Student: The target is a peptidase C-terminal archaeal/bacterial domain-containing protein from Deinococcus, possibly just one domain of it: MFGVVSWGIANVCTKATAFARVGEYQPWITSVTGVQAQSGGTTGPVPAKTTTYTGSVGSAASSYKPGTGGFSYAGGTLKASLSGPSGTDFDLFLQKLSSTGTWTDVASSETSTSTESINYAAGSGTYRWEVYAYSGSGSYTLTETK

The starting design is an 87-residue minibinder: QSYSGDYTRSYTFPFRDKNDPNRYLILRVYIDKNGNVVGESYYYSSKADPEYYAEKIKKLSEEEKEEFLKLGEKYSKEYGQEILFEV

Predicted starting complex, target first:
Amino acid sequence: MFGVVSWGIANVCTKATAFARVGEYQPWITSVTGVQAQSGGTTGPVPAKTTTYTGSVGSAASSYKPGTGGFSYAGGTLKASLSGPSGTDFDLFLQKLSSTGTWTDVASSETSTSTESINYAAGSGTYRWEVYAYSGSGSYTLTETK
Amino acid sequence: QSYSGDYTRSYTFPFRDKNDPNRYLILRVYIDKNGNVVGESYYYSSKADPEYYAEKIKKLSEEEKEEFLKLGEKYSKEYGQEILFEV
């Protein structure tokens, strides 16, 4: 019955991690400029911090964490795990504030359930998590490690 | 690129990138209550799994399925080489 659209297949990674950075302008170029010598001289590794958000989202609506204004990030590995009710389909997006002041997706996890995870190699910038209720509504838990 | 407040639904299309067969373009399209596209946002990924998207299509109403397929076909020509989706 319903229409069929042809897509190329890969074993899913619900993490859009490794090559999402093709459009993020070459993190390796930053390391070539010698910035790493100065960056390495100012701070040691920052220990990962885990934050658990709880929230709710209505049908076909979005919820943002830590809020619509997001958070500043100096760069590193951004991780998050979403958990929502069985029978719902909440999707997880990582968004970055562009230089023109718009929010753009840089990673997503869009399984057919509300269990999602993202592991993203992030440059510096302002980011936010979006939980989008593709189907259903209800409460969720979003566990962030950064 | 995304526009908050005016849309009532979004769809995601993982296309094969027409310029690089080893990657996918992941396009999210935002639609308002009248069926107008009011935003587009995309990024590149080395992987996409059409079986996850197939399961998500089953949750759409018949009208939404038609909308999704029309948009997928339209944007496939603009951004990607093909979309393969099985019911």
């Amino acid at each position: 019955m319903f229409g069929v659209v042809s897509w190329g297949i890969a074993n899913v990674c619900t993490k859009a991690t490794a090559f999402a950075r093709v459009g993020e302008y070459q993190p390796w170029i930053t390391s070539v400029t010698g910035v790493q010598a100065q960056s390495g001289g100012t701070t040691g590794p920052v220990p990962a911090k885990t934050t658990t958000y709880t929230g709710s989202v209505g049908s076909a609506a979005s919820s943002y964490k830590p809020g619509t204004g997001g958070f500043s990030y100096a760069g590193g590995t951004l991780k998050a795990s979403l958990s929502g009710p069985s029978g719902t389909d909440f999707d997880l997006f990582l968004q970055k504030l562009s230089s023109t002041g718009t929010w753009t997706d840089v990673a997503s996890s869009e399984t057919s359930t509300s269990t999602e995870s993202i592991n993203y190699a992030a440059g510096s910038g302002t980011y936010r998590w979006e939980v989008y209720a593709y189907s259903g509504s209800g409460s969720y838990t979003l566990t962030e490690t950064k | 690129q995304s526009y908050s407040g005016d849309y009532t639904r979004s769809y995601t299309f993982p296309f094969r990138d027409k310029n690089d067969p080893n990657r996918y373009l992941i396009l999210r399209v935002y639609i308002d209550k009248n069926g107008n596209v009011v935003g587009e946002s995309y990024y590149y990924s080395s992987k996409a799994d059409p079986e996850y998207y197939a399961e998500k299509i089953k949750k759409l109403s018949e009208e939404e399925k038609e909308e999704f397929l029309k948009l997928g076909e339209k944007y496939s020509k603009e951004y990607g080489q093909e979309i393969l989706f099985e019911v």

How does it sit?

Tutor: Every structure and binding effect we discuss is computed rather than measured. The binder's strands lie against the target's, with binder R28 pairing with target D105 and E130, and binder Y43 resting along target D105 through S108. From the binder's first helix, K56 forms salt bridges with target D89 and D91, and K59 also reaches D89. Binder P14, F68, I83 and F85 gather around target W7.

Student: Each round alters the best binder so far, the template. What happens in round one, with Q1->R and P50->F?

Tutor: Q1, at the binder's tip, grazes target W103 and T104; P50, in the first helix, grazes target G8 and A10. The pair is predicted to weaken binding greatly. No reliable pose emerges, and such light contacts don't reveal which change is responsible.

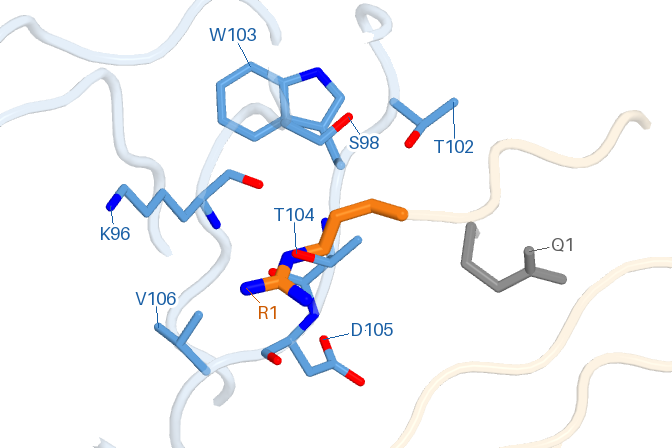
Q1->R overlaid on the template's pose near target W103 and T104, with the old side chain gray, the new one orange and target residues blue. Here and below, any dashes link polar atoms that lie close in one sampled model; the text goes by what most predictions agree on, which may be fewer bonds.

Student: What about Y52->F in round two?

Tutor: Y52, in the first helix, rests against target T14 and T111. The variant is much less likely to bind, by the model, and cannot be placed with confidence. Phenylalanine lacks only the hydroxyl, so that polar group probably matters beside these threonines.

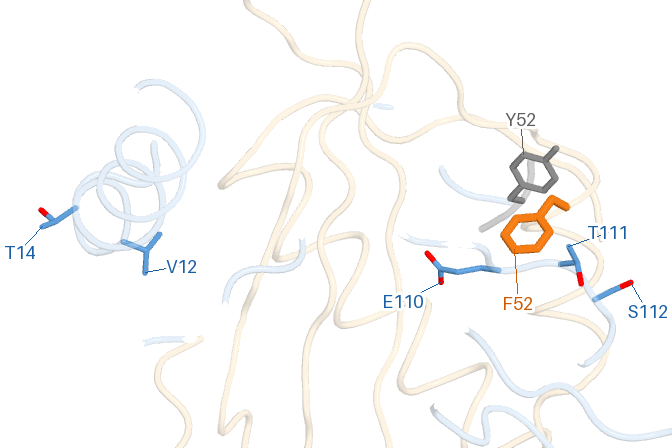
Y52->F beside target T14, E110 and T111.

Student: And round three, I26->M?

Tutor: I26, on the third strand, only brushes target E110. The modelled interaction gets much stronger, and this becomes the template. M26 still only brushes E110, but the pose shifts: binder Y30 and S41 gain hydrogen bonds to target D105, and binder K59 meets target S135. Binder S2 loses its hydrogen bonds to target W103, as does binder Y43 to the backbone of target S108. Perhaps the flexible, unbranched methionine lets the sheet settle differently.

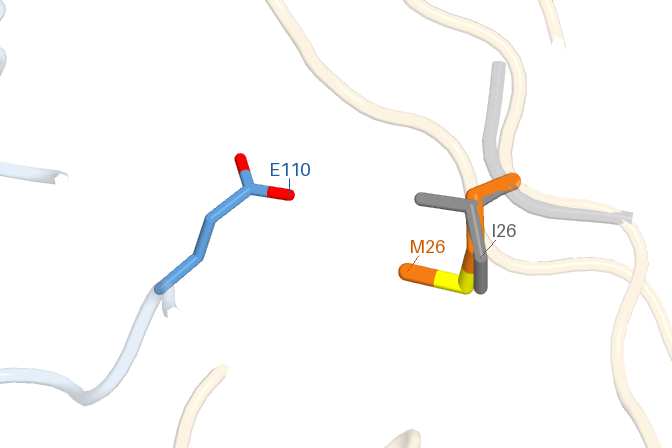
I26->M near target E110, with the old binder overlaid on the new pose.

Student: Round four combines R28->A and E55->D. How does it fare?

Tutor: R28, on the third strand, lies against target F93 while bridging D105 and E130; E55, in the first helix, skims target S112. This design is expected to be a far weaker binder, with no dependable pose. Losing arginine's salt bridges is a plausible cause, though this round cannot separate the changes.

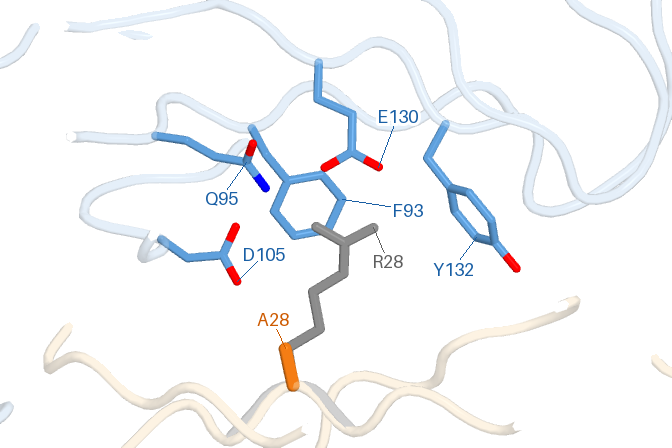
R28->A overlaid on the template's pose, with target F93, D105 and E130.

Student: What does Q81->L do in round five?

Tutor: Q81 sits in a loop without lasting target contact. Predicted binding is about the same, so the template stays. L81 reaches target W7, while binder Y43 leaves target A107 and binder Y53 leaves target E110. The gain and losses may cancel.

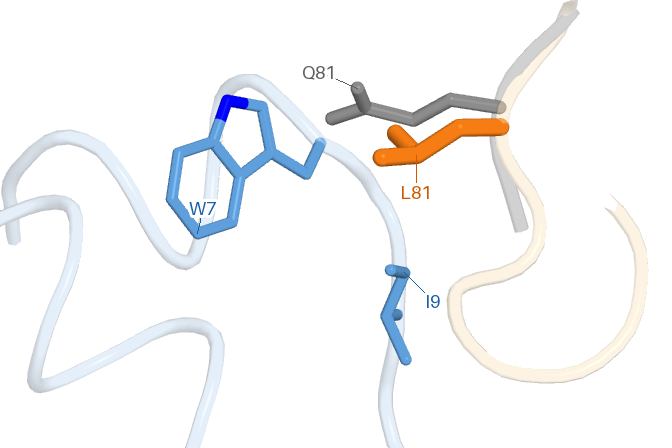
Q81->L near target W7 and I9, with the old binder overlaid on the new pose.

Student: And S46->D in round six?

Tutor: S46 is another loop residue with no regular partner on the target. The modelled interaction is essentially unchanged, and so the template remains. D46 finds no partner either, which may explain that, although a shifted pose lets binder Y7 hydrogen-bond to target S62.

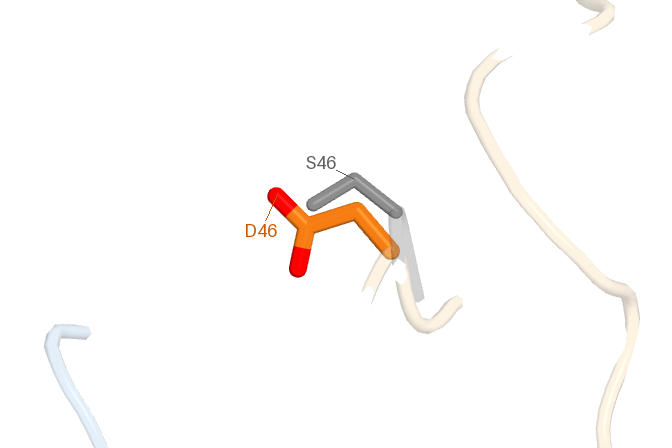
S46->D with the old binder overlaid on the new pose and no target residue close enough to draw.

Student: Round seven brings Y79->L. What follows?

Tutor: Y79, in the second helix, has no persistent target contact. The change is predicted to strengthen binding and joins M26 in the template. L79 lies against target K15, where leucine may suit the hydrocarbon part of lysine. As the pose adjusts, binder Y43 meets target F93, binder K47 meets target S109, and binder S45 hydrogen-bonds to the backbone of target S108. Y43 gives up its hydrogen bond to S108, and binder Y53 leaves target E110.

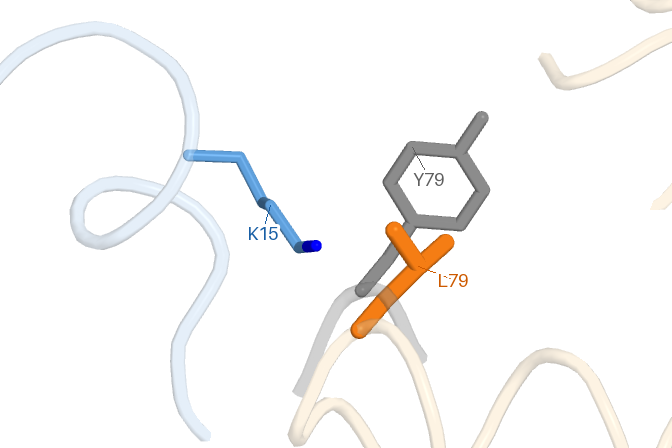
Y79->L beside target K15, with the old binder overlaid on the new pose.

Student: How about R28->Y with E62->I in round eight?

Tutor: R28 still holds target F93, D105 and E130, while E62, in the second helix, has no stable contact. The variant is predicted to bind far more weakly, and its placement is uncertain. Neutral tyrosine cannot replace the salt bridges, a likely cost, though E62->I may contribute.

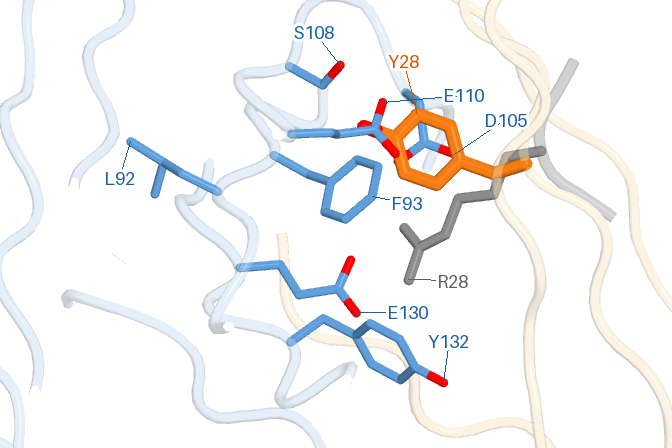
R28->Y overlaid on the template's pose, with target F93, D105 and E130.

Student: What comes of A48->P in round nine?

Tutor: A48, in a loop, lightly touches target E110. The modelled interaction gets much weaker. The binder adopts a different pose, with P48 making no lasting contact. Proline restricts the backbone, so it may distort the loop leading into the first helix.

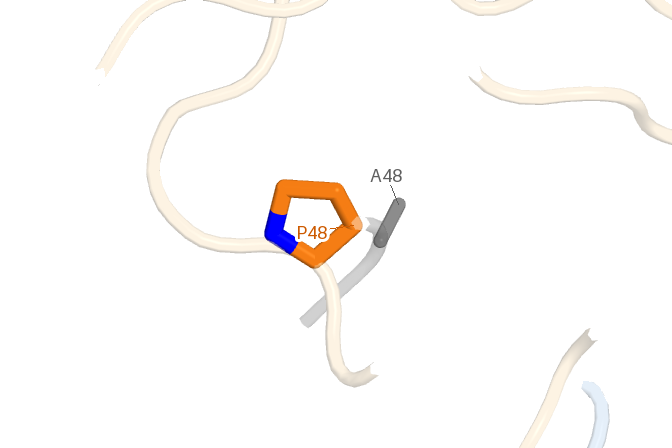
A48->P with the old binder overlaid on the new pose and no target residue close enough to draw.

Student: And R28->K in round ten?

Tutor: Here the arginine spanning target F93, D105 and E130 changes alone. By the model, binding becomes much less likely, and no convincing pose appears. Positive charge alone seems insufficient: arginine's longer reach and flat, branched tip probably let it engage both acids while lying against the ring.

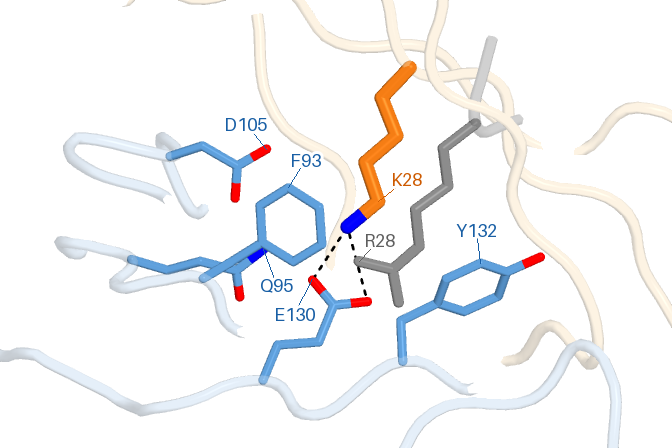
R28->K among target F93, D105 and E130.

Student: What does round eleven show for K56->Y?

Tutor: K56 pairs with target D89 and D91, hydrogen-bonds to the backbone of T111, and leans on S112 and Y134; its own backbone also bonds to Y134. The change is predicted to weaken binding sharply, leaving no trustworthy pose. A bulky neutral ring probably fits this acidic site poorly.

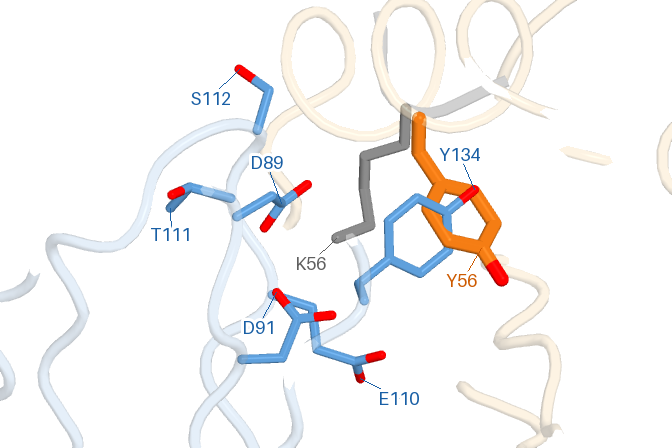
K56->Y overlaid on the template's pose, with target D89, D91 and Y134.

Student: And round twelve, Q1->I?

Tutor: In this template, Q1 hydrogen-bonds to the backbone of target W103. Predicted binding hardly moves, and the change is not kept. I1 merely skims target W103, T104 and D105, and binder S41 loses its bond to the D105 backbone. The hydrogen bond at the tip appears dispensable.

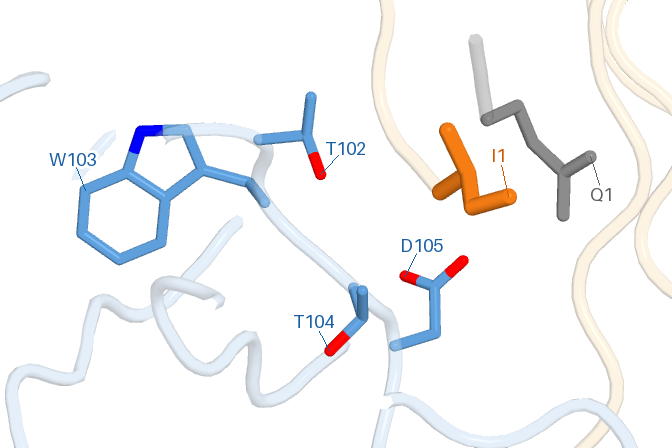
Q1->I near target W103, T104 and D105.

Student: How does K56->N do in round thirteen?

Tutor: This replaces the same lysine between target D89 and D91. The variant is expected to be a much weaker binder, and the model cannot settle on a pose. Since a small polar residue and a large aromatic one both do badly, the site likely needs a positive charge with reach.

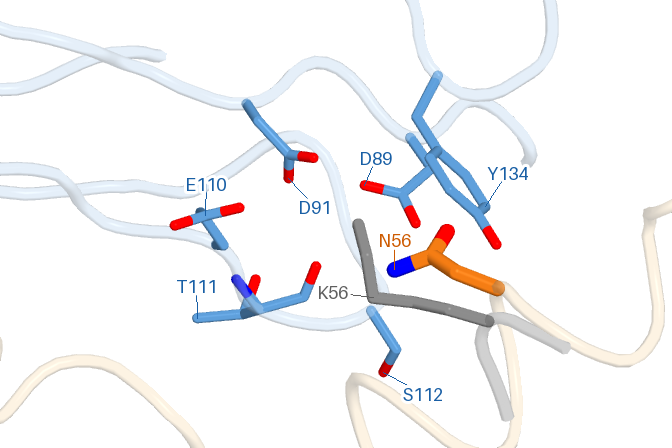
K56->N overlaid on the template's pose, with target D89, D91 and Y134.

Student: Round fourteen pairs Y30->R with L60->W. What happens?

Tutor: Y30, on the third strand, hydrogen-bonds to target D105, and L60, in a loop, rests on target Y134. This design is predicted to bind far more weakly. It sits differently, with R30 only grazing target Q95 and D105, and W60 still against Y134. The lost hydrogen bond, the added bulk or both could be responsible.

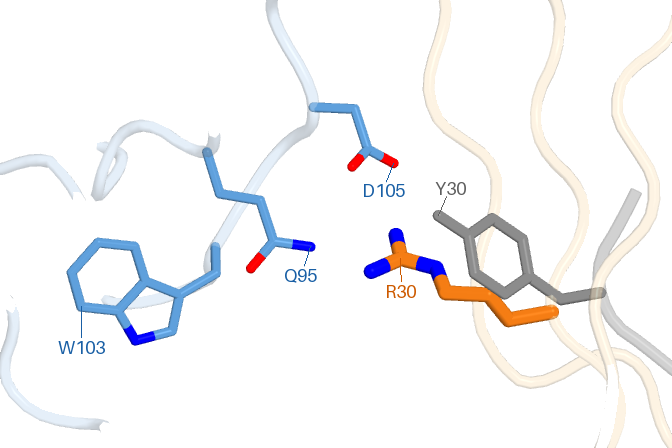
Y30->R near target Q95, W103 and D105.

Student: What about S46->D and Q81->L together in round fifteen?

Tutor: S46 still lacks a regular partner, while Q81 now lies against target I9 and V12. The modelled interaction gets stronger, and both changes enter the template. Neither new residue keeps a target contact. Binder Y43 regains its hydrogen bond to target S108 but leaves F93, and binder S45 and K47 lose their contacts with target S108 and S109. These contacts don't explain the gain. Each change was neutral before L79 arrived, so either the pairing or the new background may matter.

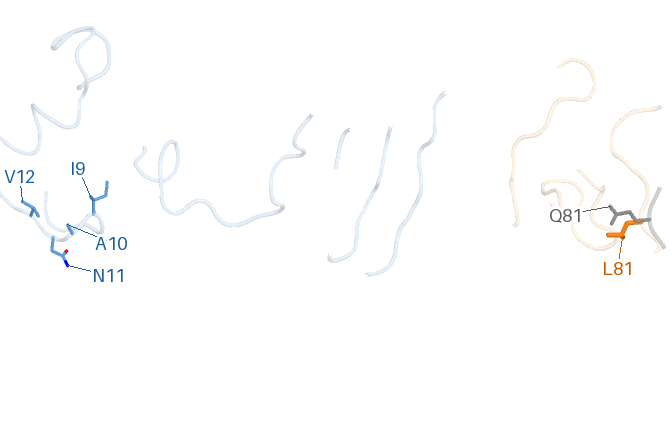
Q81->L near target I9, A10, N11 and V12.

Student: And L60->F in round sixteen?

Tutor: L60 sits against target Y134. The change is predicted to weaken binding greatly. F60 still touches Y134, but binder K56 loses its backbone hydrogen bond there, and binder K59 loses target D89 and S135. New contacts from binder Y7 to target S62 and binder K56 to target E110 apparently don't compensate. An aromatic ring may displace the neighbouring lysines, which would also fit the result with W60.

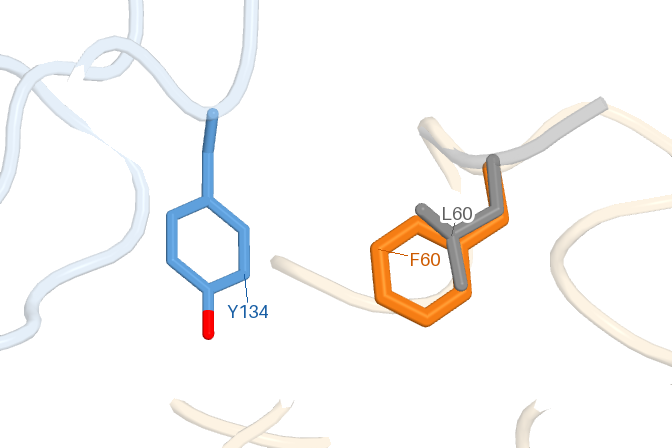
L60->F beside target Y134, with the old binder overlaid on the new pose.

Student: Which design comes out best overall?

Tutor: The one carrying I26->M, S46->D, Y79->L and Q81->L, which is predicted to bind far more tightly than the start and has a confidently modelled interface: QSYSGDYTRSYTFPFRDKNDPNRYLMLRVYIDKNGNVVGESYYYSDKADPEYYAEKIKKLSEEEKEEFLKLGEKYSKELGLEILFEV

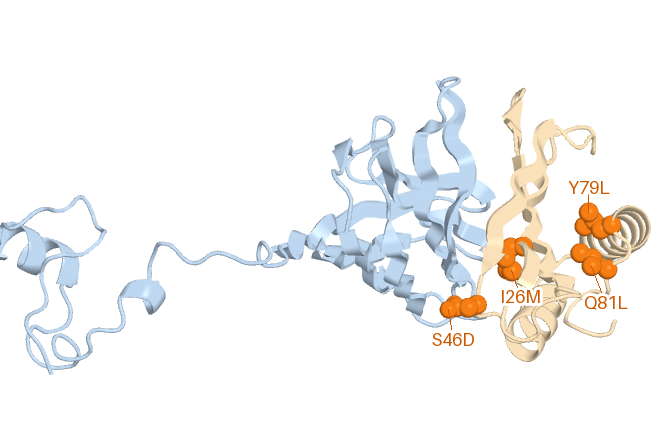
The final complex, with the target pale blue, the binder pale orange and side chains that differ from the start as orange spheres.

Student: So what does this target want from a binder?

Tutor: The predictions favor long, positive side chains at two acidic patches: binder R28 at target D105 and E130, and binder K56, supported by K59, at target D89 and D91. Around them, they favor tyrosine at binder position 52, beside target T111, and leucine at 60, against target Y134. Binder Y30, S41 and Y43 add hydrogen bonds along the target strand from D105 to S108, though none is tested alone.

The predicted gains come from positions with little direct contact: binder M26, L79, and D46 together with L81. The model argues against replacing binder R28, even with lysine, neutralizing K56, removing the hydroxyl of Y52, putting proline at 48 or placing an aromatic ring at 60.